# Designing a nanobody around a tryptophan loop

A tryptophan sits in a loop of a DUF3263 domain-containing protein from Ilumatobacteraceae, directly after another tryptophan and near helices rich in arginine and leucine. What should a binder offer such a surface? We explore that with a 123-residue nanobody. None of these binders has been made or assayed, and every structure and outcome is computed.

Target sequence: MLSERHAAMLDFERSWWSNEEPRDQVVRARFQCSPENYQAELAAVLDDPAAMEHDPLVVRRLKRLRLRARQARIDGNVSAGSGEGVQA

Starting nanobody: QVQLVETGGGLVQAGGSLRLSCVASGGTRRIDIMGWFRQAPGKERDFVAGIVVEFDETYYQDSVKGRFTISRDNAKNTVYLQMNSLKPEDTAVYYCKAVYYGDGLGTYNDEVWGRGTLVTVSS

Folding the sequences together gives this model.
């Protein structure tokens, strides 16, 4: 079973975009950590089997986004061989 | 840069219907979340409906559930809000919002808003 904190993190991730409050402001105030530390903790939460039991939709979405973000970083960072101008 | 343009607003009688459209243009990468918000006179902007694009997950404010339907056209980066059984309290400026997730889990790069379209529901 997830801790109250980790469950609240998944609940926040499910629909944070439905509020006007800036995401990073909420992360700092509600979870009392930097956005960078929050990201690392959230990654660990996604790998906890209890997270899937809590909210399978948000967990699948976030795991997909994690994979997509890694792929985009690889593609974007290494594709500059022919076109350096886009980096300016 | 991405621009969002809302259309379809207007004056309608209570009980009527309108369909709002929001078109994203300007070299858009894949939008992760599209949503509709509304701001009634003297009120703060409030969530109406949203869709997580990749998964077609839809979300609705309780007051519009069963009356409004959000949908999208994958080919055109367009999101629709079908509004049925309209009530005077639905009168507001309706805004489209697009959200792009960033490179890291739990972060985002951009949040983009349209200029809004006025919906007036007369009794």
């Amino acid at each position: 079973m997830l801790s109250e904190r980790h469950a609240a993190m998944l609940d926040f991730e499910r629909s944070w975009w439905s509020n006007e409050e800036p995401r990073d402001q909420v992360v700092r105030a509600r979870f009392q950590c930097s956005p960078e530390n929050y990201q690392a903790e959230l990654a660990a939460v996604l790998d906890d089997p209890a997270a899937m039991e809590h909210d399978p939709l948000v967990v699948r979405r976030l795991k997909r986004l994690r994979l997509r973000a890694r792929q985009a970083r690889i593609d974007g960072n290494v594709s500059a061989g022919s076109g350096e101008g886009v980096q300016a | 840069q991405v621009q969002l343009v809302e259309t379809g607003g207007g004056l309608v009688q209570a009980g009527g219907s309108l369909r709002l459209s929001c078109v994203a243009s300007g070299g858009t990468r894949r939008i992760d979340i599209m949503g509709w918000f509304r701001q009634a006179p003297g009120k703060e902007r409030d969530f109406v409906a949203g869709i997580v694009v990749e998964f077609d997950e839809t979300y609705y404010q309780d007051s519009v559930k069963g009356r409004f339907t959000i949908s999208r056209d994958n080919a055109k980066n367009t999101v629709y809000l079908q509004m049925n059984s309209l009530k005077p309290e639905d009168t507001a400026v309706y805004y489209c919002k697009a959200v792009y997730y960033g490179d890291g889990l739990g972060t985002y790069n951009d949040e983009v808003w349209g200029r809004g379209t006025l919906v007036t529901v007369s009794s």

Numbering runs sequentially along each chain and follows no antibody scheme. At the start, the target's W17 is surrounded by the binder's I33, F47, V52 and Y59, while its neighbour W16 meets V99, Y101 and Y108 from the third binding loop, CDR3. Each step makes replacements in the incumbent, the best nanobody so far, and is judged against it.

## Step 1: R30->T

What happens if CDR1 trades an arginine for a small, neutral threonine?

Prediction: Predicted affinity is essentially unchanged, and the incumbent stays. The binder's R30 lies near the target's R68, positive beside positive. Threonine removes that pairing and makes no steady contact, while framework W113 picks up target E20. Perhaps the flexible arginines already avoid much of the repulsion.

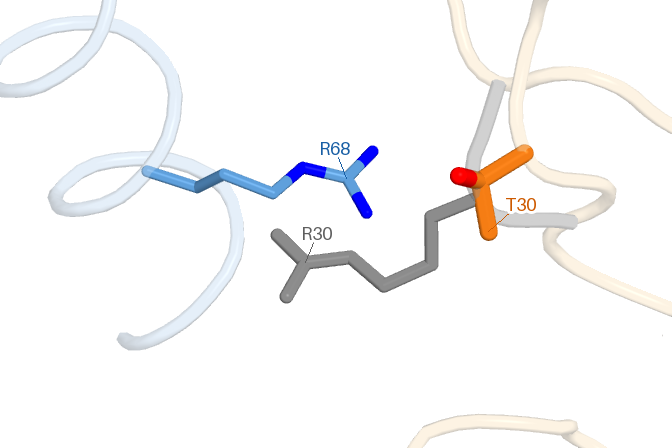
R30->T near target R68, with the old side chain gray, the new one orange and the target's residues blue. The close-ups each come from a single predicted structure, whose polar contacts are dashed; the description keeps to bonds found in a majority of the models.

## Step 2: I33->Y

How does an aromatic ring fare at this CDR1 position beside the tryptophans?

Prediction: The variant is expected to be a weaker binder. Isoleucine rests against target W17, and tyrosine reaches both W16 and W17. Elsewhere, the binder's F37 gains target N19, but its L105 loses target A43. The larger ring may disturb the fit despite touching more.

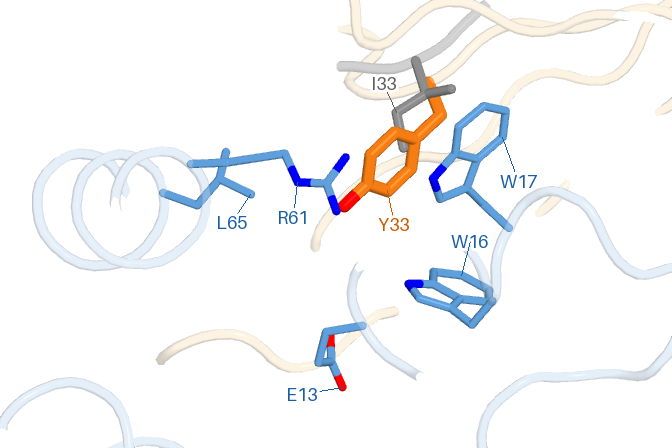
I33->Y with target W16, W17, R61 and L65.

## Step 3: G50->S + G106->D

What follows when glycines in CDR2 and CDR3 both acquire side chains?

Prediction: The pair is predicted to destabilize the complex severely. In the incumbent, G50 grazes target W17 and the backbone of G106 hydrogen-bonds to target R23. The variant has no reliable bound arrangement, so its contacts cannot be read. Crowding is possible at either site, and neither replacement can be blamed alone.

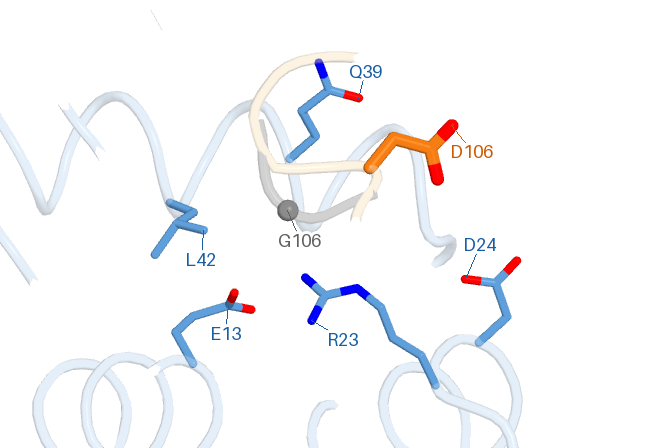
G106->D overlaid on the earlier pose, with target R23, D24, Q39 and L42.

## Step 4: K97->Y

What does tyrosine do in place of the lysine at the base of CDR3?

Prediction: Predicted affinity is far lower. The binder's K97 hydrogen-bonds to the backbone of target W17, and the tyrosine variant cannot be placed with confidence. A slender lysine can deliver its charged tip to a backbone oxygen, a job that a rigid ring probably cannot copy here.

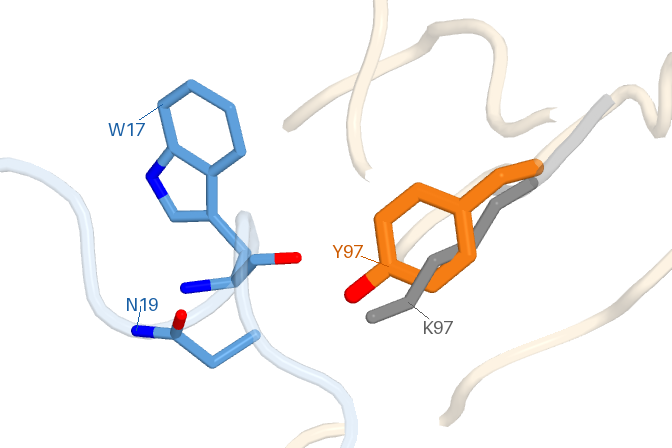
K97->Y overlaid on the earlier pose, with target W17 and N19.

## Step 5: I33->L

Leucine has exactly the same atoms as isoleucine, so how does the exchange turn out?

Prediction: We expect a weaker binder, and its position on the target is uncertain. With tyrosine also faring worse, the likely lesson is shape: isoleucine branches next to the backbone, which may suit the space beside target W17.

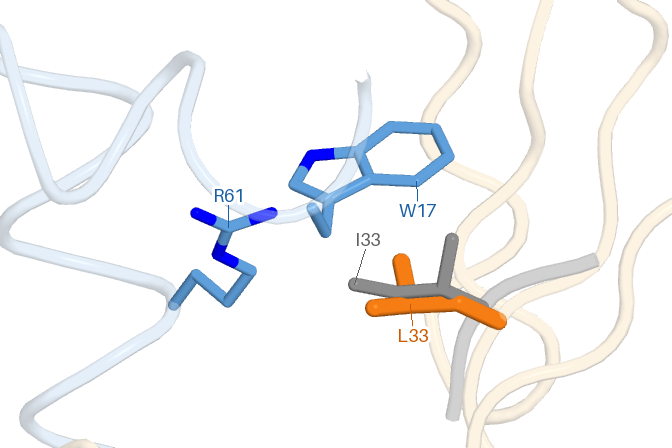
I33->L with target W17 and R61.

## Step 6: F55->L

What if CDR2 swaps an aromatic side chain for an aliphatic one?

Prediction: This replacement is predicted to destabilize the complex. The binder's F55 lies against target R61 and R64, while the leucine variant yields no trustworthy pose. A flat ring offers arginines a broad face and can attract their positive charge, which may be what leucine lacks.

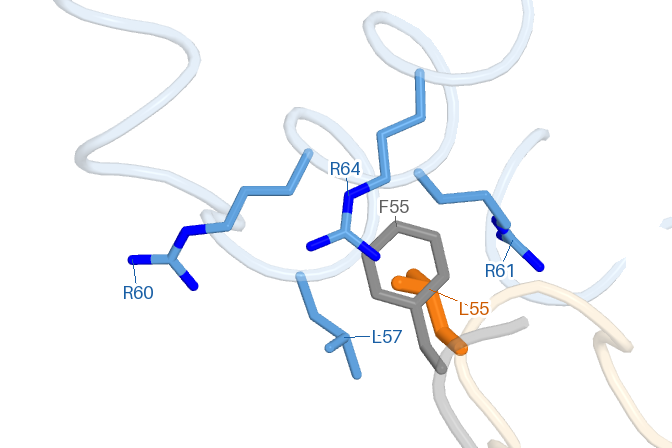
F55->L with target L57, R61 and R64.

## Step 7: G106->P

How does CDR3 respond when flexible glycine becomes rigid proline?

Prediction: Predicted affinity stays about level, so the starting design remains the incumbent. The backbone hydrogen bond from position 106 to target R23 gives way to proline packing against target L62. Meanwhile, the binder's L105 loses target L46 and L62. The gain and losses may roughly cancel.

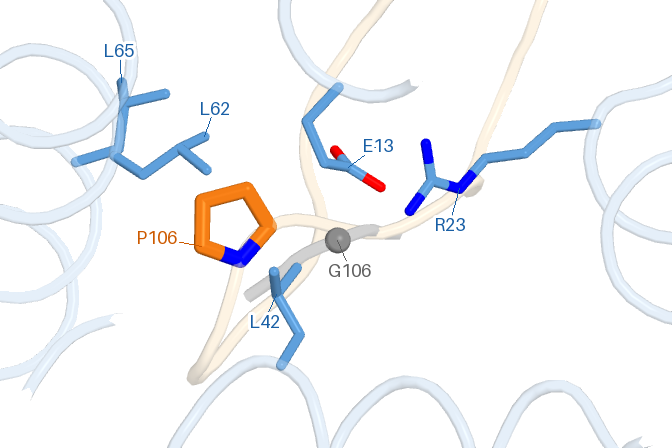
G106->P with target R23, L42, L62 and L65.

## Step 8: D32->N + Y59->W

What comes of removing a charge in CDR1 while enlarging a ring in CDR2?

Prediction: A weaker binder is expected. D32 forms a salt bridge with target R68, whereas asparagine sits against target L65. Tryptophan at 59 keeps tyrosine's contact with target W17 and adds R61. The binder shifts, and its L105 leaves target A43 and L46. The missing charge, the extra bulk or both could be responsible.

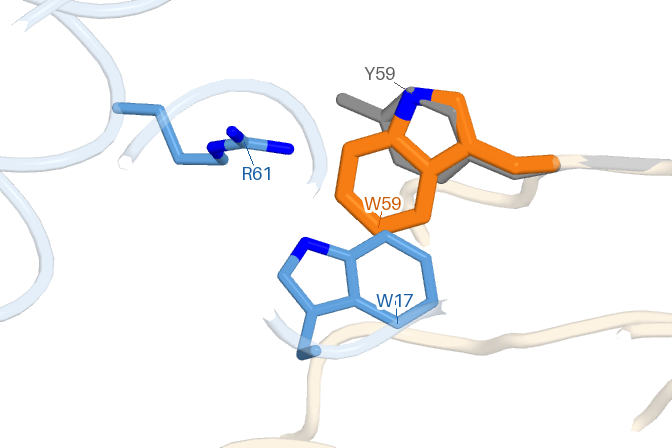
Y59->W with target W17 and R61, the old binder overlaid on the new pose.

## Step 9: D103->E + Y108->L

What is the effect of a longer acid and a smaller hydrophobic residue in CDR3?

Prediction: Expected binding strength hardly moves, and the pair is not kept. Both acids at 103 only brush target A69. Y108 packs against target W16 and R23, while leucine holds no steady contact. That packing seems dispensable here, unless the other replacement compensates.

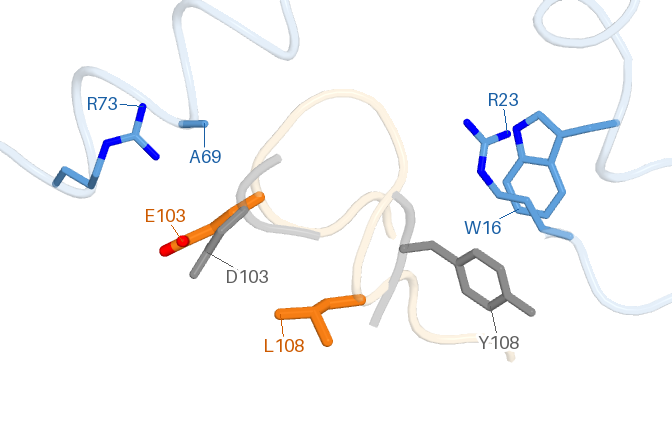
D103->E + Y108->L with target W16, R23, A69 and R73.

## Step 10: N109->T

What happens at a CDR3 position that has no steady contact with the target?

Prediction: Predicted affinity is higher, and this variant becomes the incumbent. Unlike asparagine, threonine packs against target W16, plausibly helped by its methyl group. The binder also gains hydrogen bonds from Y101 to target W16 and from the L105 backbone to target R23, and F37 reaches target N19. A small branched residue may help the whole loop settle.

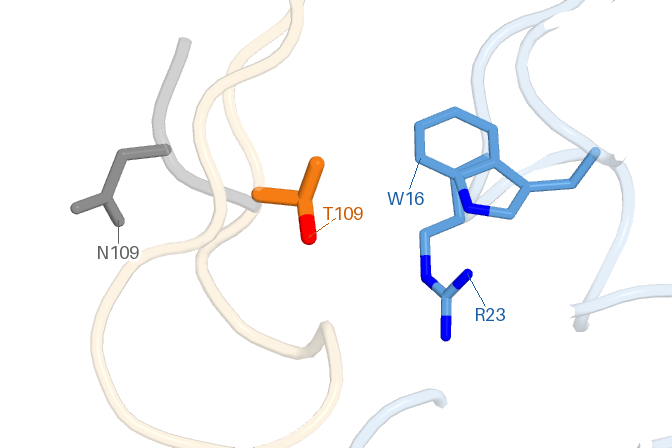
N109->T with target W16 and R23.

## Step 11: G27->T + D103->S

How do two small hydroxyl side chains fare at the margins of the interface?

Prediction: Together they are predicted to stabilize the complex, and both join T109 in the incumbent. CDR1 position 27 has no steady contact before or after, and CDR3 position 103 merely goes from brushing target A69 to brushing Q39. The binder's Y108 gains a hydrogen bond to target E36, while R30 stops packing against target R68. These contacts do not clearly explain the gain or assign it to either replacement.

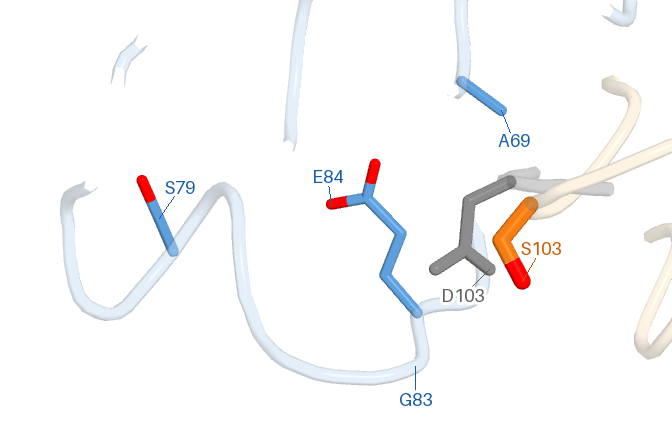
D103->S with target A69, S79, G83 and E84.

## Step 12: R29->G + Y108->F

What if CDR1 sheds an arginine side chain and CDR3 sheds a hydroxyl?

Prediction: The result is expected to be a much weaker binder. R29 only skims target G85, whereas glycine makes a backbone hydrogen bond to target R68. Phenylalanine cannot keep Y108's hydrogen bond to target E36 and lies against L65. The binder moves: its D32 switches salt bridges from target R68 to R61, V52 leaves target W17, and F55 leaves target R64. Either replacement could drive this rearrangement.

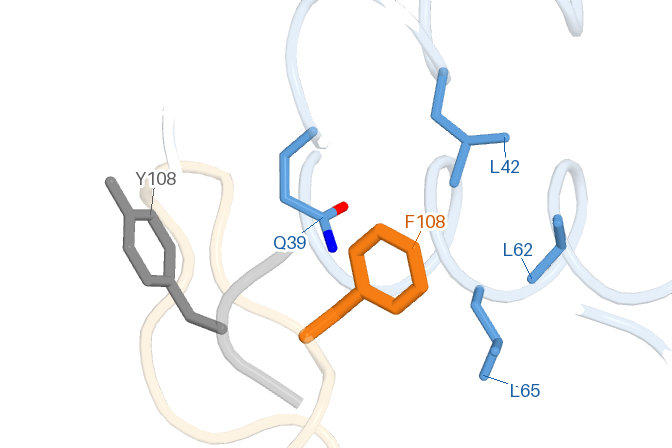
Y108->F with target Q39, L42, L62 and L65, the old binder overlaid on the new pose.

## Step 13: R29->W + G106->Y

What do large aromatic rings bring to two lightly engaged positions?

Prediction: Predicted affinity is much lower. Tryptophan, like the arginine before it, only skims the target, and tyrosine trades glycine's slight contact with target R23 and Q39 for nothing steady. The pose shifts, costing the binder the salt bridges from D32 to target R68 and from E57 to target R61, along with V52's packing on target W17. The added bulk apparently finds no pocket, though the two effects cannot be separated.

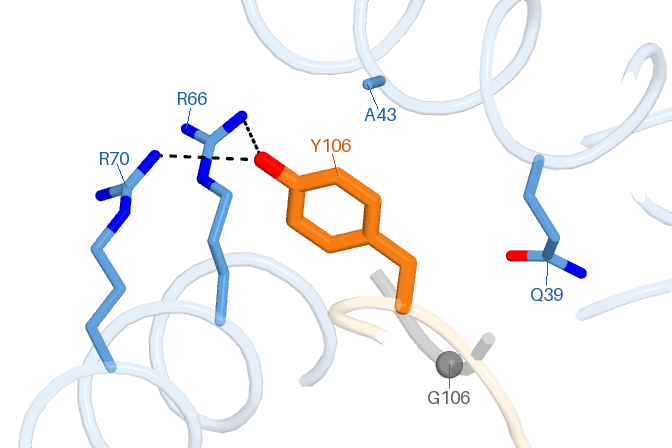
G106->Y with target Q39, A43, R66 and R70, the old binder overlaid on the new pose.

## Step 14: T107->L

This CDR3 threonine hydrogen-bonds to target Q39, so what does leucine do in its place?

Prediction: The variant is expected to be a stronger binder and takes over as incumbent. Leucine gives up the side-chain hydrogen bond, keeps the backbone one to Q39, and packs against target P35 and E36. The binder's Y108 also loses its bond to E36. Covering the proline ring and the glutamate's carbon stem seems to outweigh polar bonds that water could also supply.

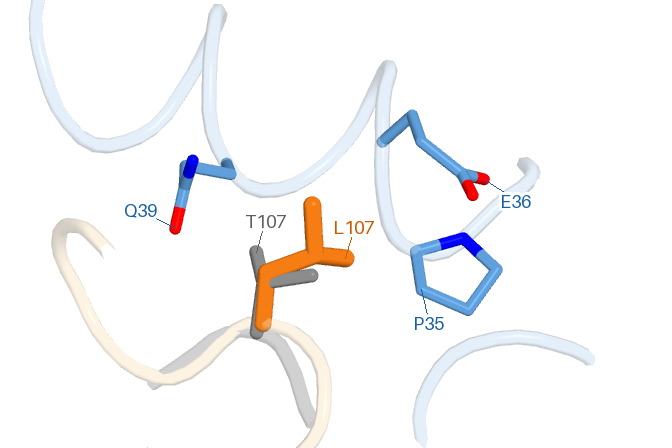
T107->L with target P35, E36 and Q39.

## Step 15: R29->Y + G106->P

How does proline at 106 behave in the present CDR3, alongside a tyrosine in CDR1?

Prediction: This combination is predicted to destabilize the complex greatly. Position 29 has no steady contact either way. Proline, where glycine made only glancing contacts, presses against target L65 and R66. The binder's L105 loses its backbone hydrogen bonds to target R23 and Q39, and Y101 stops packing on target W16. Proline alone was neutral in step 7, so the cause may be the remodelled loop, the tyrosine or both.

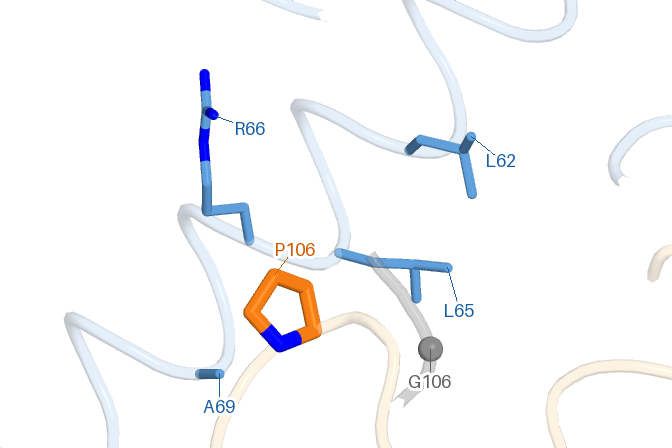
G106->P with target L62, L65, R66 and A69, the old binder overlaid on the new pose.

## Step 16: R30->T

What does the replacement from step 1 do in the present incumbent?

Prediction: Again, predicted affinity is about the same, and R30 stays. Threonine removes the positive charge near target R68 and forms no steady contact. In both backgrounds, that charge appears to cost little.

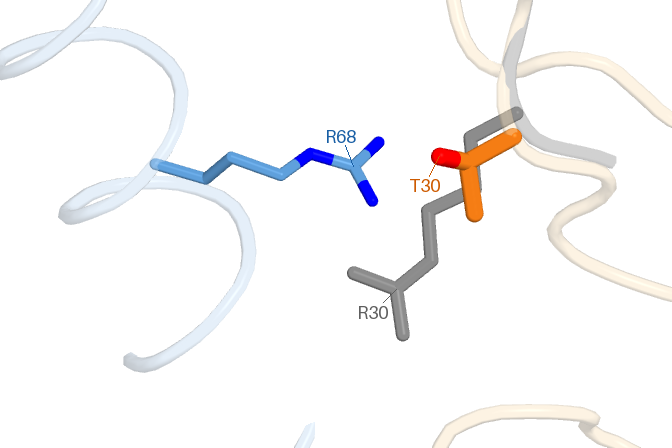
R30->T with target R68.

## Step 17: Y101->V

What happens when a compact valine replaces this CDR3 tyrosine?

Prediction: We expect a far weaker binder. Y101 hydrogen-bonds to target W16 and packs against W16 and L65, whereas valine touches target R68 and A69. The binder gains a salt bridge from E54 to target R68, but loses V52's packing on W17, Y59's hydrogen bond to R61 and L105's backbone bond to R23. Tyrosine's reach and hydroxyl probably help hold the surrounding interface in place.

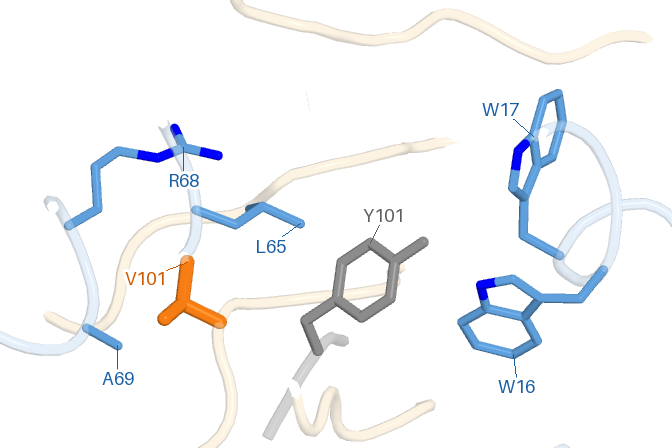
Y101->V with target W16, W17, L65, R68 and A69.

## The resulting nanobody

The best design is the incumbent from step 14, carrying G27->T + D103->S + T107->L + N109->T. Its predicted affinity is far higher than that of the starting design, with moderate confidence in the modelled interface.

Final nanobody: QVQLVETGGGLVQAGGSLRLSCVASGTTRRIDIMGWFRQAPGKERDFVAGIVVEFDETYYQDSVKGRFTISRDNAKNTVYLQMNSLKPEDTAVYYCKAVYYGSGLGLYTDEVWGRGTLVTVSS

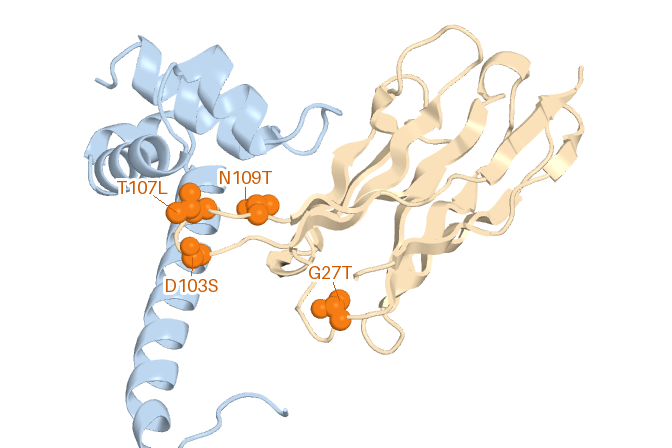
The whole final complex, with the target pale blue, the binder pale orange and the side chains that differ from the start as orange spheres.

## What does this target want?

The predictions favor a close fit around the target's two tryptophans. For W17, that means isoleucine at binder position 33, supported by F47, V52 and Y59, and lysine at 97 to reach the loop backbone. For W16, it means tyrosine at 101 and a small branched threonine at 109.

On the helices, they favor leucine at binder position 107 against target P35 and E36, and an aromatic ring at 55 against target R61 and R64. The modelled interface also rests on the binder's L105, set among target L42, A43, L46 and L62, and on salt bridges from its D32, E54 and E57 to target arginines, though none of these is varied alone.

The predictions argue against reshaping binder position 33, putting a ring at 97, or removing the rings at 55 and 101. Replacements at 29 and 106 call for caution, although their large predicted losses all come in pairs. Above all, the models discourage adding a local contact at the expense of the established fit around the tryptophans and along CDR3.